The target was a DUF86 domain-containing protein from Candidatus Methanollivieraceae, or possibly one domain of it: MNELTRALVEALQKDLGFLAKGVIAHSCEEIEKNDSNLKKEDLPILFDHVEKRIAFIKDEITARRIVGQLSDRFG

The starting binder was a 124-residue nanobody (VHH): QVQLVESGGGLVQAGGSLTLSCVASGRTPSIRAMGWFRQAPGKEREFVAAIRLGVGSTNYADSVKGRFTISRDDAKNTVYLQMNSLKPEETAVYYCAAMVRWGKLSSIGAYAYWGQGTQVTVSS

A model of the two together, with the target as the first chain:
């Protein structure tokens, strides 16, 4: 797991707990990336997929809040 | 696909107040955030304030914190910048900008659509 992917998982753990790793890993797969080759340039499209997954788990408002916070930190 | 129109600029005395408005039209559901940037003569365009649509979280440049407030009216697709205690060095063209992809609120490169700008002049 590269440093970017690890930091994203850690940032999501505050809101998603044990689900954070799965959300990131699955979102990487959806954009044909993995936890070793994810780059900062991938984040806008990765975050679209992270948003959709969080919206399914929680709701749309919560998903936008969490992904907005990620975008400010890692963007 | 997104058009932005600023209004509310003008001449104001130092210490005064002014409210800028920016109306978005076109593919407005695609907008994730809206913000204000400014450019003084001979300087680069700089971040002032931005707000994420939906949740309403905000970010401000350090130089304007406590004096400027960004807000939105969802029904009108409009964001406002309330500027209080204005200083002469805040004389600039103020631009509205819209973000349609996820990005950092303070990053000029995250904003794809721009208005034509509105002049704010603060006299001493």
């Amino acid at each position: 797991m590269n440093e970017l992917t690890r930091a994203l998982v850690e940032a999501l753990q505050k809101d998603l707990g044990f689900l954070a790793k799965g959300v990131i890993a699955h979102s990487c797969e959806e954009i044909e990336k993995n936890d070793s080759n994810l780059k900062k340039e991938d984040l806008p499209i990765l975050f679209d997929h992270v948003e959709k997954r969080i919206a399914f788990i929680k709701d749309e408002i919560t998903a936008r809040r969490i992904v907005g916070q990620l975008s400010d930190r890692f963007g | 696909q997104v058009q932005l129109v600023e209004s509310g600029g003008g001449l104001v005395q130092a210490g005064g107040s002014l409210t800028l408005s920016c109306v978005a039209s076109g593919r407005t559901p695609s907008i994730r955030a809206m913000g204000w940037f400014r450019q003084a003569p001979g300087k680069e365009r700089e971040f002032v304030a931005a707000i994420r649509l939906g949740v309403g979280s905000t970010n401000y440049a350090d130089s304007v914190k406590g004096r400027f407030t960004i807000s939105r009216d969802d029904a009108k697709n409009t964001v406002y910048l309330q500027m209080n205690s204005l200083k002469p060095e805040e004389t600039a063209v103020y631009y509205c900008a819209a973000m349609v992809r996820w990005g950092k609120l303070s990053s000029i490169g995250a904003y794809a659509y721009w208005g034509q700008g509105t002049q704010v002049t603060v006299s001493s």

Residues are numbered sequentially along each chain, not by an antibody scheme. All structures and outcomes here were computed, and none was checked by experiment.

The site was mostly helical. It included the target's P44, F47, D48 and E51, a stretch from I61 to D72, and G75 in a loop. Its nonpolar surface, including F47, V67 and G68, lay among acidic side chains and the basic pair R64 and R65. The nanobody reached it with all three CDR loops. Each design below made one swap in the template, meaning the best design so far, and was compared with it.

## Design 1: G103S

The binder's G103, in CDR3, only grazed target S71 and D72. With serine in its place, the design ranked lower. S103 still brushed S71, but the binder's nearby L105 lost its backbone hydrogen bond to D72. Glycine allows backbone angles that other residues resist, so even a small side chain may have shifted the loop.

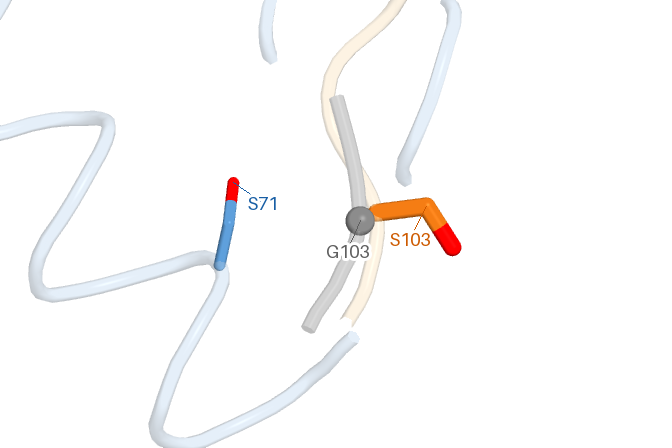
G103S near target S71, with the old side chain in gray, the new one in orange and target residues in blue. These views use one predicted model apiece and draw its polar contacts as dashes; the description keeps to bonds found in a majority of the models.

## Design 2: R101S

R101 in CDR3 rested against target P44. Shortening it to serine was predicted to impair binding. S101 made no lasting contact, and the binder's R32 lost its salt bridge to target D48, amid other gains and losses. Serine probably lacked the reach of arginine, whose long stem can lie against a proline ring.

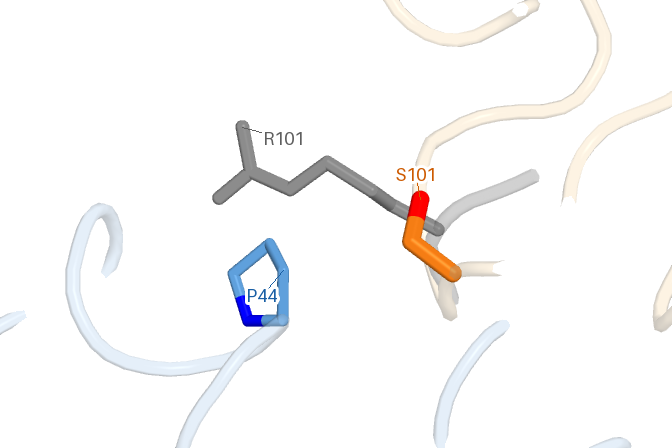
R101S beside target P44.

## Design 3: G103D

This swap put aspartate in place of the binder's G103, which lightly touched target S71 and D72. It was predicted to be deleterious. D103 only skimmed target P44, and the losses included the L105 backbone bond to D72 and the R32 salt bridge to D48. Negative charge may be unwelcome near these acids, but neutral serine had broken the same backbone bond, which suggested a problem of loop shape.

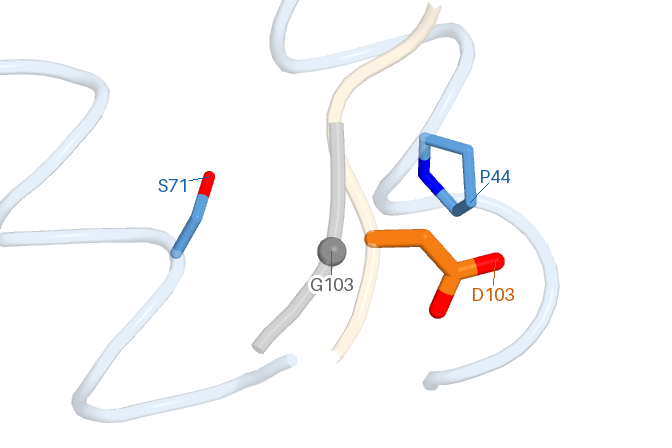
G103D with target P44 and S71.

## Design 4: W102Y

W102 in CDR3 lay against target F47, D48, E51, R64, V67 and G68, and hydrogen-bonded to D48 and E51. Replacing it with tyrosine was predicted to destabilize the complex. Y102 kept F47, V67 and the bond to E51, but gave up D48, R64 and G68. A single ring apparently could not span the surface that tryptophan's fused rings covered.

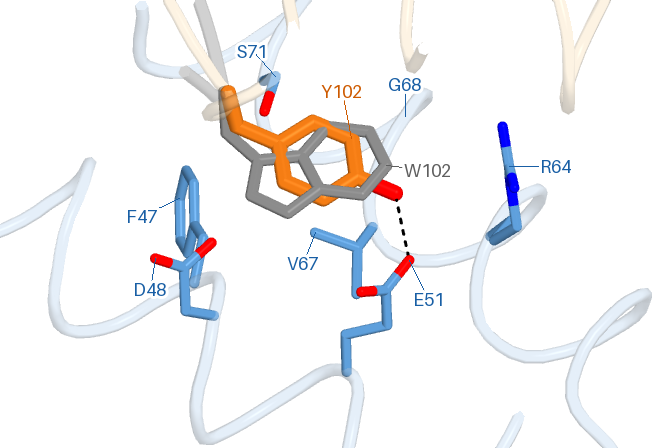
W102Y among target F47, D48, E51, R64, V67, G68 and S71.

## Design 5: L53E

L53 in CDR2, which made only glancing contact with target R64, became glutamate. The design ranked higher and became the template. E53 had no persistent contact with the target, so the contacts did not explain the gain. Longer-range attraction to R64 and R65 was one possibility, as was the removal of a poorly buried hydrophobic side chain.

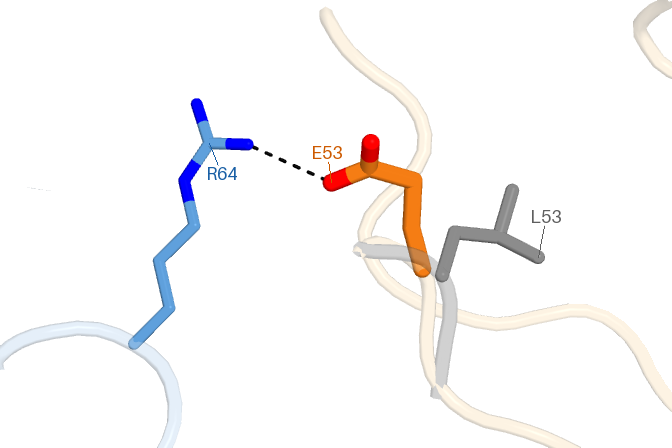
L53E near target R64.

## Design 6: G103S with E53 present

Serine was tried at binder position 103 in the new template, where glycine still just reached target S71 and D72. The swap was predicted to impair binding. S103 grazed S71, and although the binder's R101 gained packing against P44, the L105 backbone bond to D72 disappeared again. Seeing the same loss in two backgrounds strengthened the case that the loop depended on glycine.

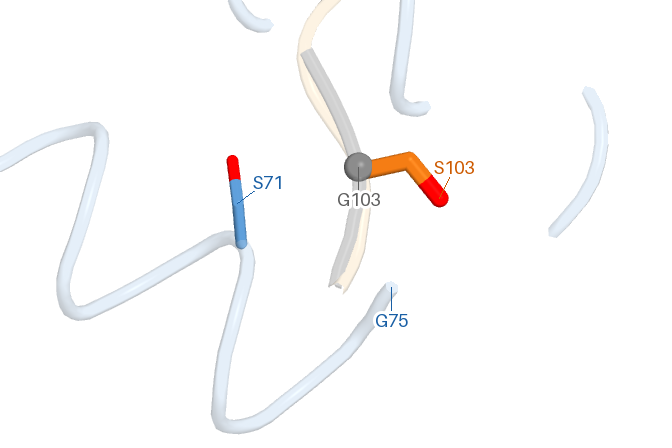
G103S with target S71 and G75.

## Design 7: L105P

L105 in CDR3 held target D72 through a backbone hydrogen bond. With proline there, the design ranked far lower. It could not be placed on the target with confidence, so there were no new contacts to read. Proline has no backbone NH to donate and restricts the chain's angles, so it may have both removed the bond and bent the loop.

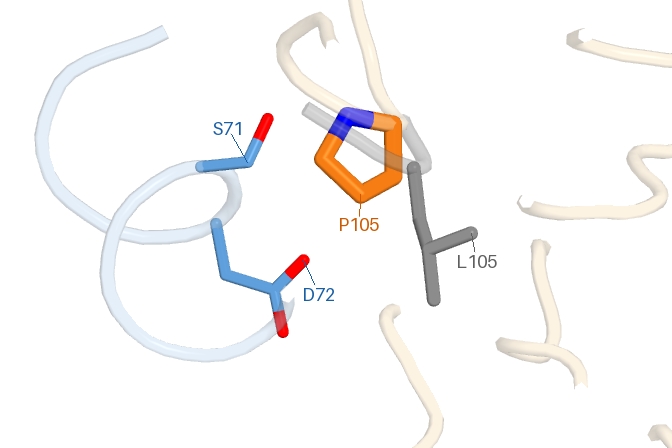
L105P with target S71 and D72.

## Design 8: R32K

R32 in CDR1 formed a salt bridge with target D48. Exchanging it for lysine was predicted to be beneficial, and the swap joined E53 in the template. K32 bridged to both D48 and E51, though it sat near the like charge of target R64, and the binder's R101 gained packing against P44. Lysine's compact charged tip may have fitted between the acids better than arginine's broad, flat one.

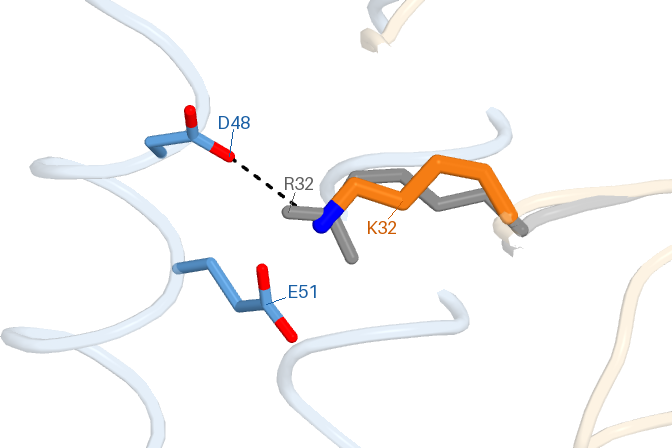
R32K with target D48 and E51.

## Design 9: W102N

Asparagine replaced the binder's W102, which by now touched target S71 as well as F47, D48, E51, R64, V67 and G68. The swap was predicted to destabilize the complex severely, and no reliable binding arrangement emerged. Asparagine can make hydrogen bonds but offers little nonpolar surface. The likely lesson was that polar groups alone could not replace the large ring system.

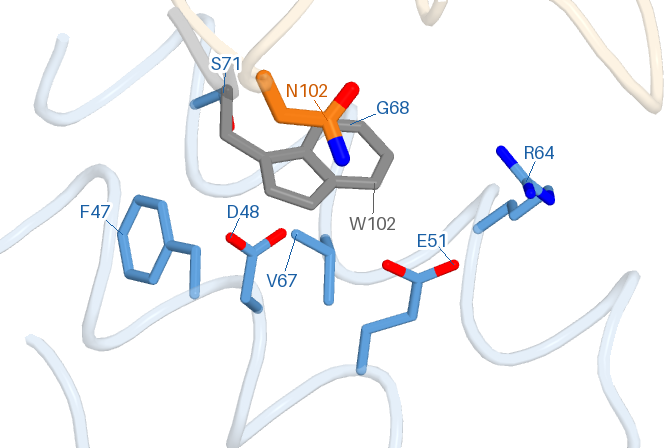
W102N, laid onto the earlier design's pose, among target F47, D48, E51, R64, V67, G68 and S71.

## Design 10: K104N

K104 in CDR3 lay along target D72 and G75. Changing it to asparagine gave a design that ranked lower. N104 still packed against D72 and added a hydrogen bond to its backbone, but no longer reached G75. The new bond apparently did not make up for lysine's length, or for its positive charge beside an acidic residue.

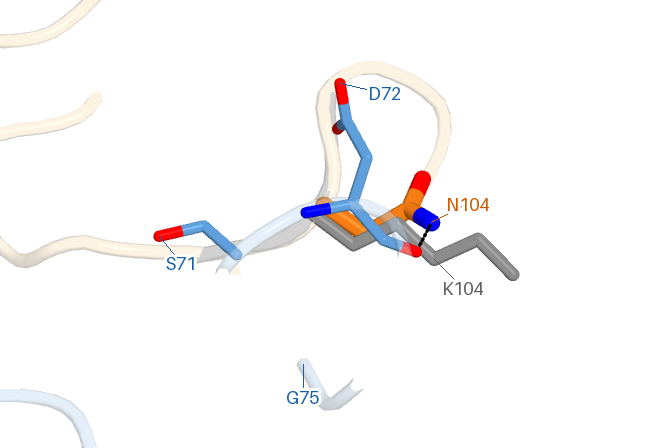
K104N with target S71, D72 and G75.

## Design 11: W102Y with K32 and E53 present

Tyrosine was tried in the updated template in place of W102, with its broad packing and its hydrogen bonds to target D48 and E51. This was predicted to impair binding greatly. Y102 retained only F47, V67 and E51, even as the binder's K32 ceased to sit close to target R64. Tyrosine had now fallen short in two backgrounds, suggesting that the site needed tryptophan's size and shape as well as an aromatic ring.

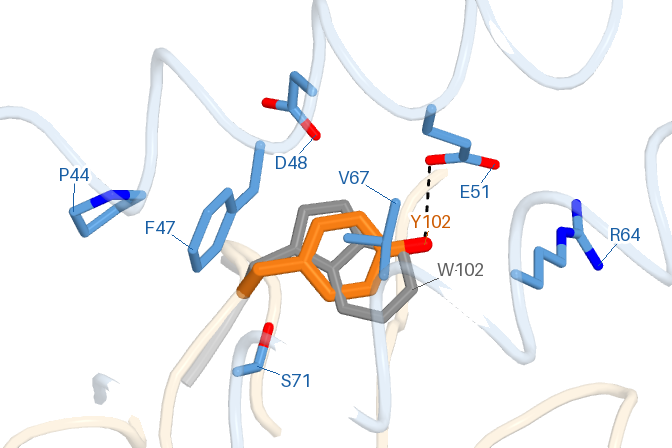
W102Y among target P44, F47, D48, E51, R64, V67 and S71.

## Design 12: R101F

The binder's R101, packed against target P44, was changed to phenylalanine. The prediction was strongly deleterious. Aromatic rings often stack well on proline, but F101 hardly touched P44. Since serine had also done poorly, the position seemed to need arginine's flexible reach, its charge, or both. The small change in contacts did not account for so large a drop.

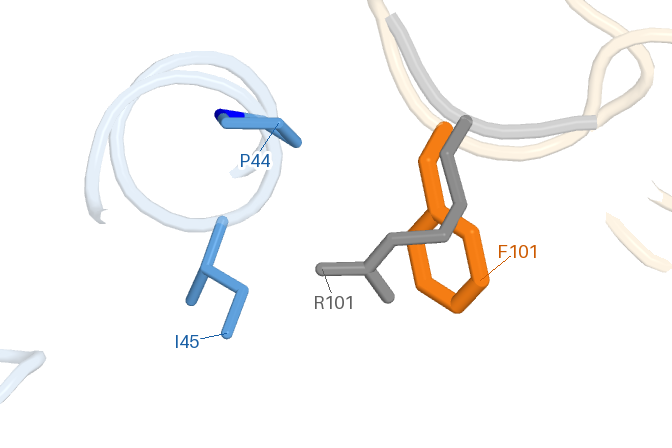
R101F with target P44 and I45.

## Design 13: L105G

Glycine replaced the binder's L105, whose contact was the backbone hydrogen bond to target D72. The swap was predicted to be neutral, and the template kept leucine. G105 preserved the bond, although the binder's R52 lost its hydrogen bond to G68 and its V55 slipped off R64. Set beside the proline result, this implied that the backbone mattered here much more than the side chain.

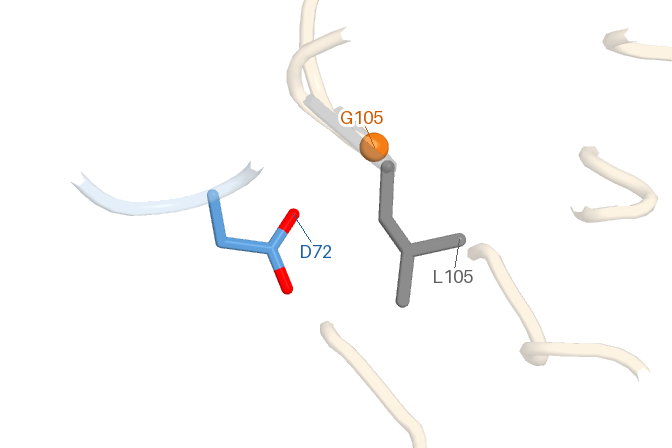
L105G with target D72.

## Design 14: S30K

S30 in CDR1, which just brushed target R64, became lysine. The design ranked about level with the template and was not carried forward. K30 brought a positive charge close to R64, the binder's K32 lost its bridge to E51, and W102 lost its packing against R64. That these changes cost so little cautioned against crediting the earlier R32K gain to the E51 bridge alone.

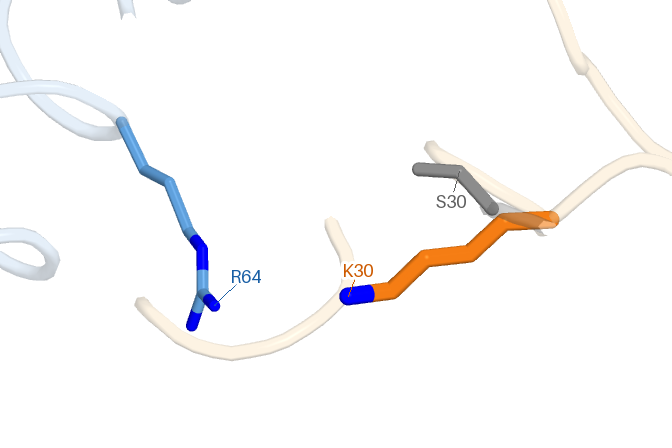
S30K near target R64.

## Design 15: S30E

The opposite charge, glutamate, then replaced the binder's S30 at the fringe of target R64. Predicted binding was essentially unchanged, so serine stayed. E30 packed against R64 and formed a salt bridge with it, but also came near the target's acidic E51 and E60. Attraction and repulsion may have cancelled. More simply, since neither charge made much difference, this edge position may have contributed little.

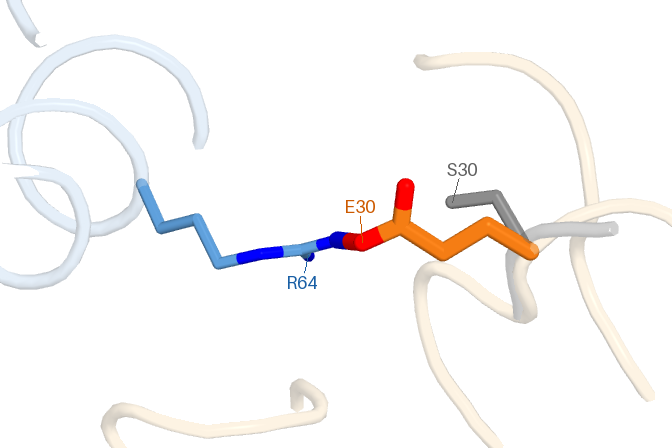
S30E near target R64.

## Design 16: G103V

Branched, nonpolar valine took the place of the binder's G103, with its faint contacts to target S71 and D72. The swap was predicted to destabilize the complex. V103 packed against target P44, and the W102 backbone gained a hydrogen bond to S71. However, the binder lost the K32 bridge to E51, the R52 bond to G68 and the L105 bond to D72. Polar, acidic and nonpolar side chains at 103 had all broken that last bond, pointing to a loop shape that needed glycine.

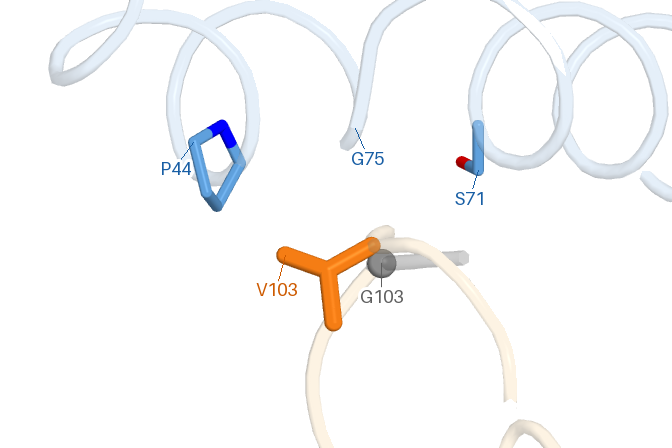
G103V with target P44, S71 and G75.

## Design 17: R52M

R52 in CDR2 packed against target G68, hydrogen-bonded to its backbone and formed a salt bridge with D72. With methionine instead, the design ranked much lower. M52 packed against R64 and G68 but made neither polar interaction. New backbone bonds from the binder's E53 to R64 and from G103 to S71 did not compensate. Methionine offers length without charge, so the missing guanidinium group, and especially its bridge to D72, was the likely cause.

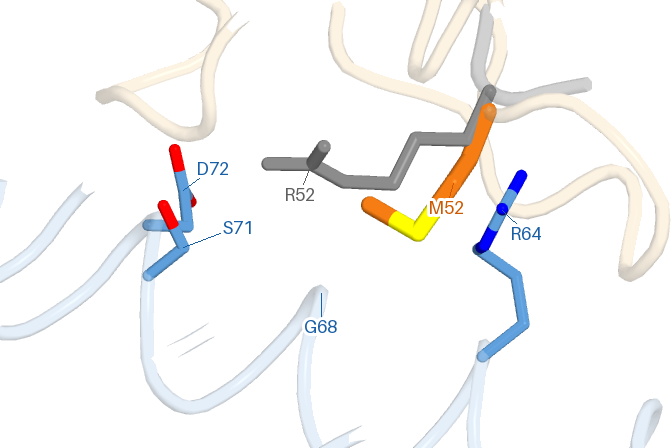
R52M with target R64, G68, S71 and D72.

## What the target wants from a binder

The best design overall carried L53E and R32K: QVQLVESGGGLVQAGGSLTLSCVASGRTPSIKAMGWFRQAPGKEREFVAAIREGVGSTNYADSVKGRFTISRDDAKNTVYLQMNSLKPEETAVYYCAAMVRWGKLSSIGAYAYWGQGTQVTVSS

It ranked far higher than the starting nanobody, although its predicted interface was only moderately confident.

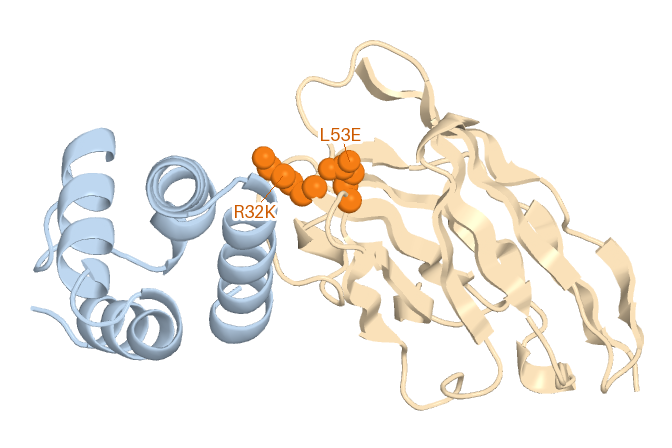
The whole final complex, with the target in pale blue, the binder in pale orange and the side chains that differ from the start as orange spheres.

The predictions favored tryptophan at binder position 102 as the center of the interface, covering target F47, V67 and G68 while hydrogen-bonding to D48 and E51. Around it, they favored positive side chains facing the target's acids: lysine at 32 for D48 and E51, and arginine at 52 for D72 and the G68 backbone. Long, basic R101 and K104 were preferred at the flanks, against target P44 and against D72 and G75 respectively. The binder's V55 packed against R64 and R65 but was never varied.

The CDR3 backbone also appeared to matter. The predictions favored glycine at 103 and a residue at 105 able to hydrogen-bond to target D72 through its backbone, as both leucine and glycine did. At the edge, glutamate was preferred to leucine at binder position 53 for unclear reasons, and position 30 tolerated either charge.

The predictions argued against a smaller side chain at 102, any side chain at 103, proline at 105, and the uncharged replacements tried at 52, 101 and 104. A new contact alone was a poor guide, since several swaps gained one and still ranked lower.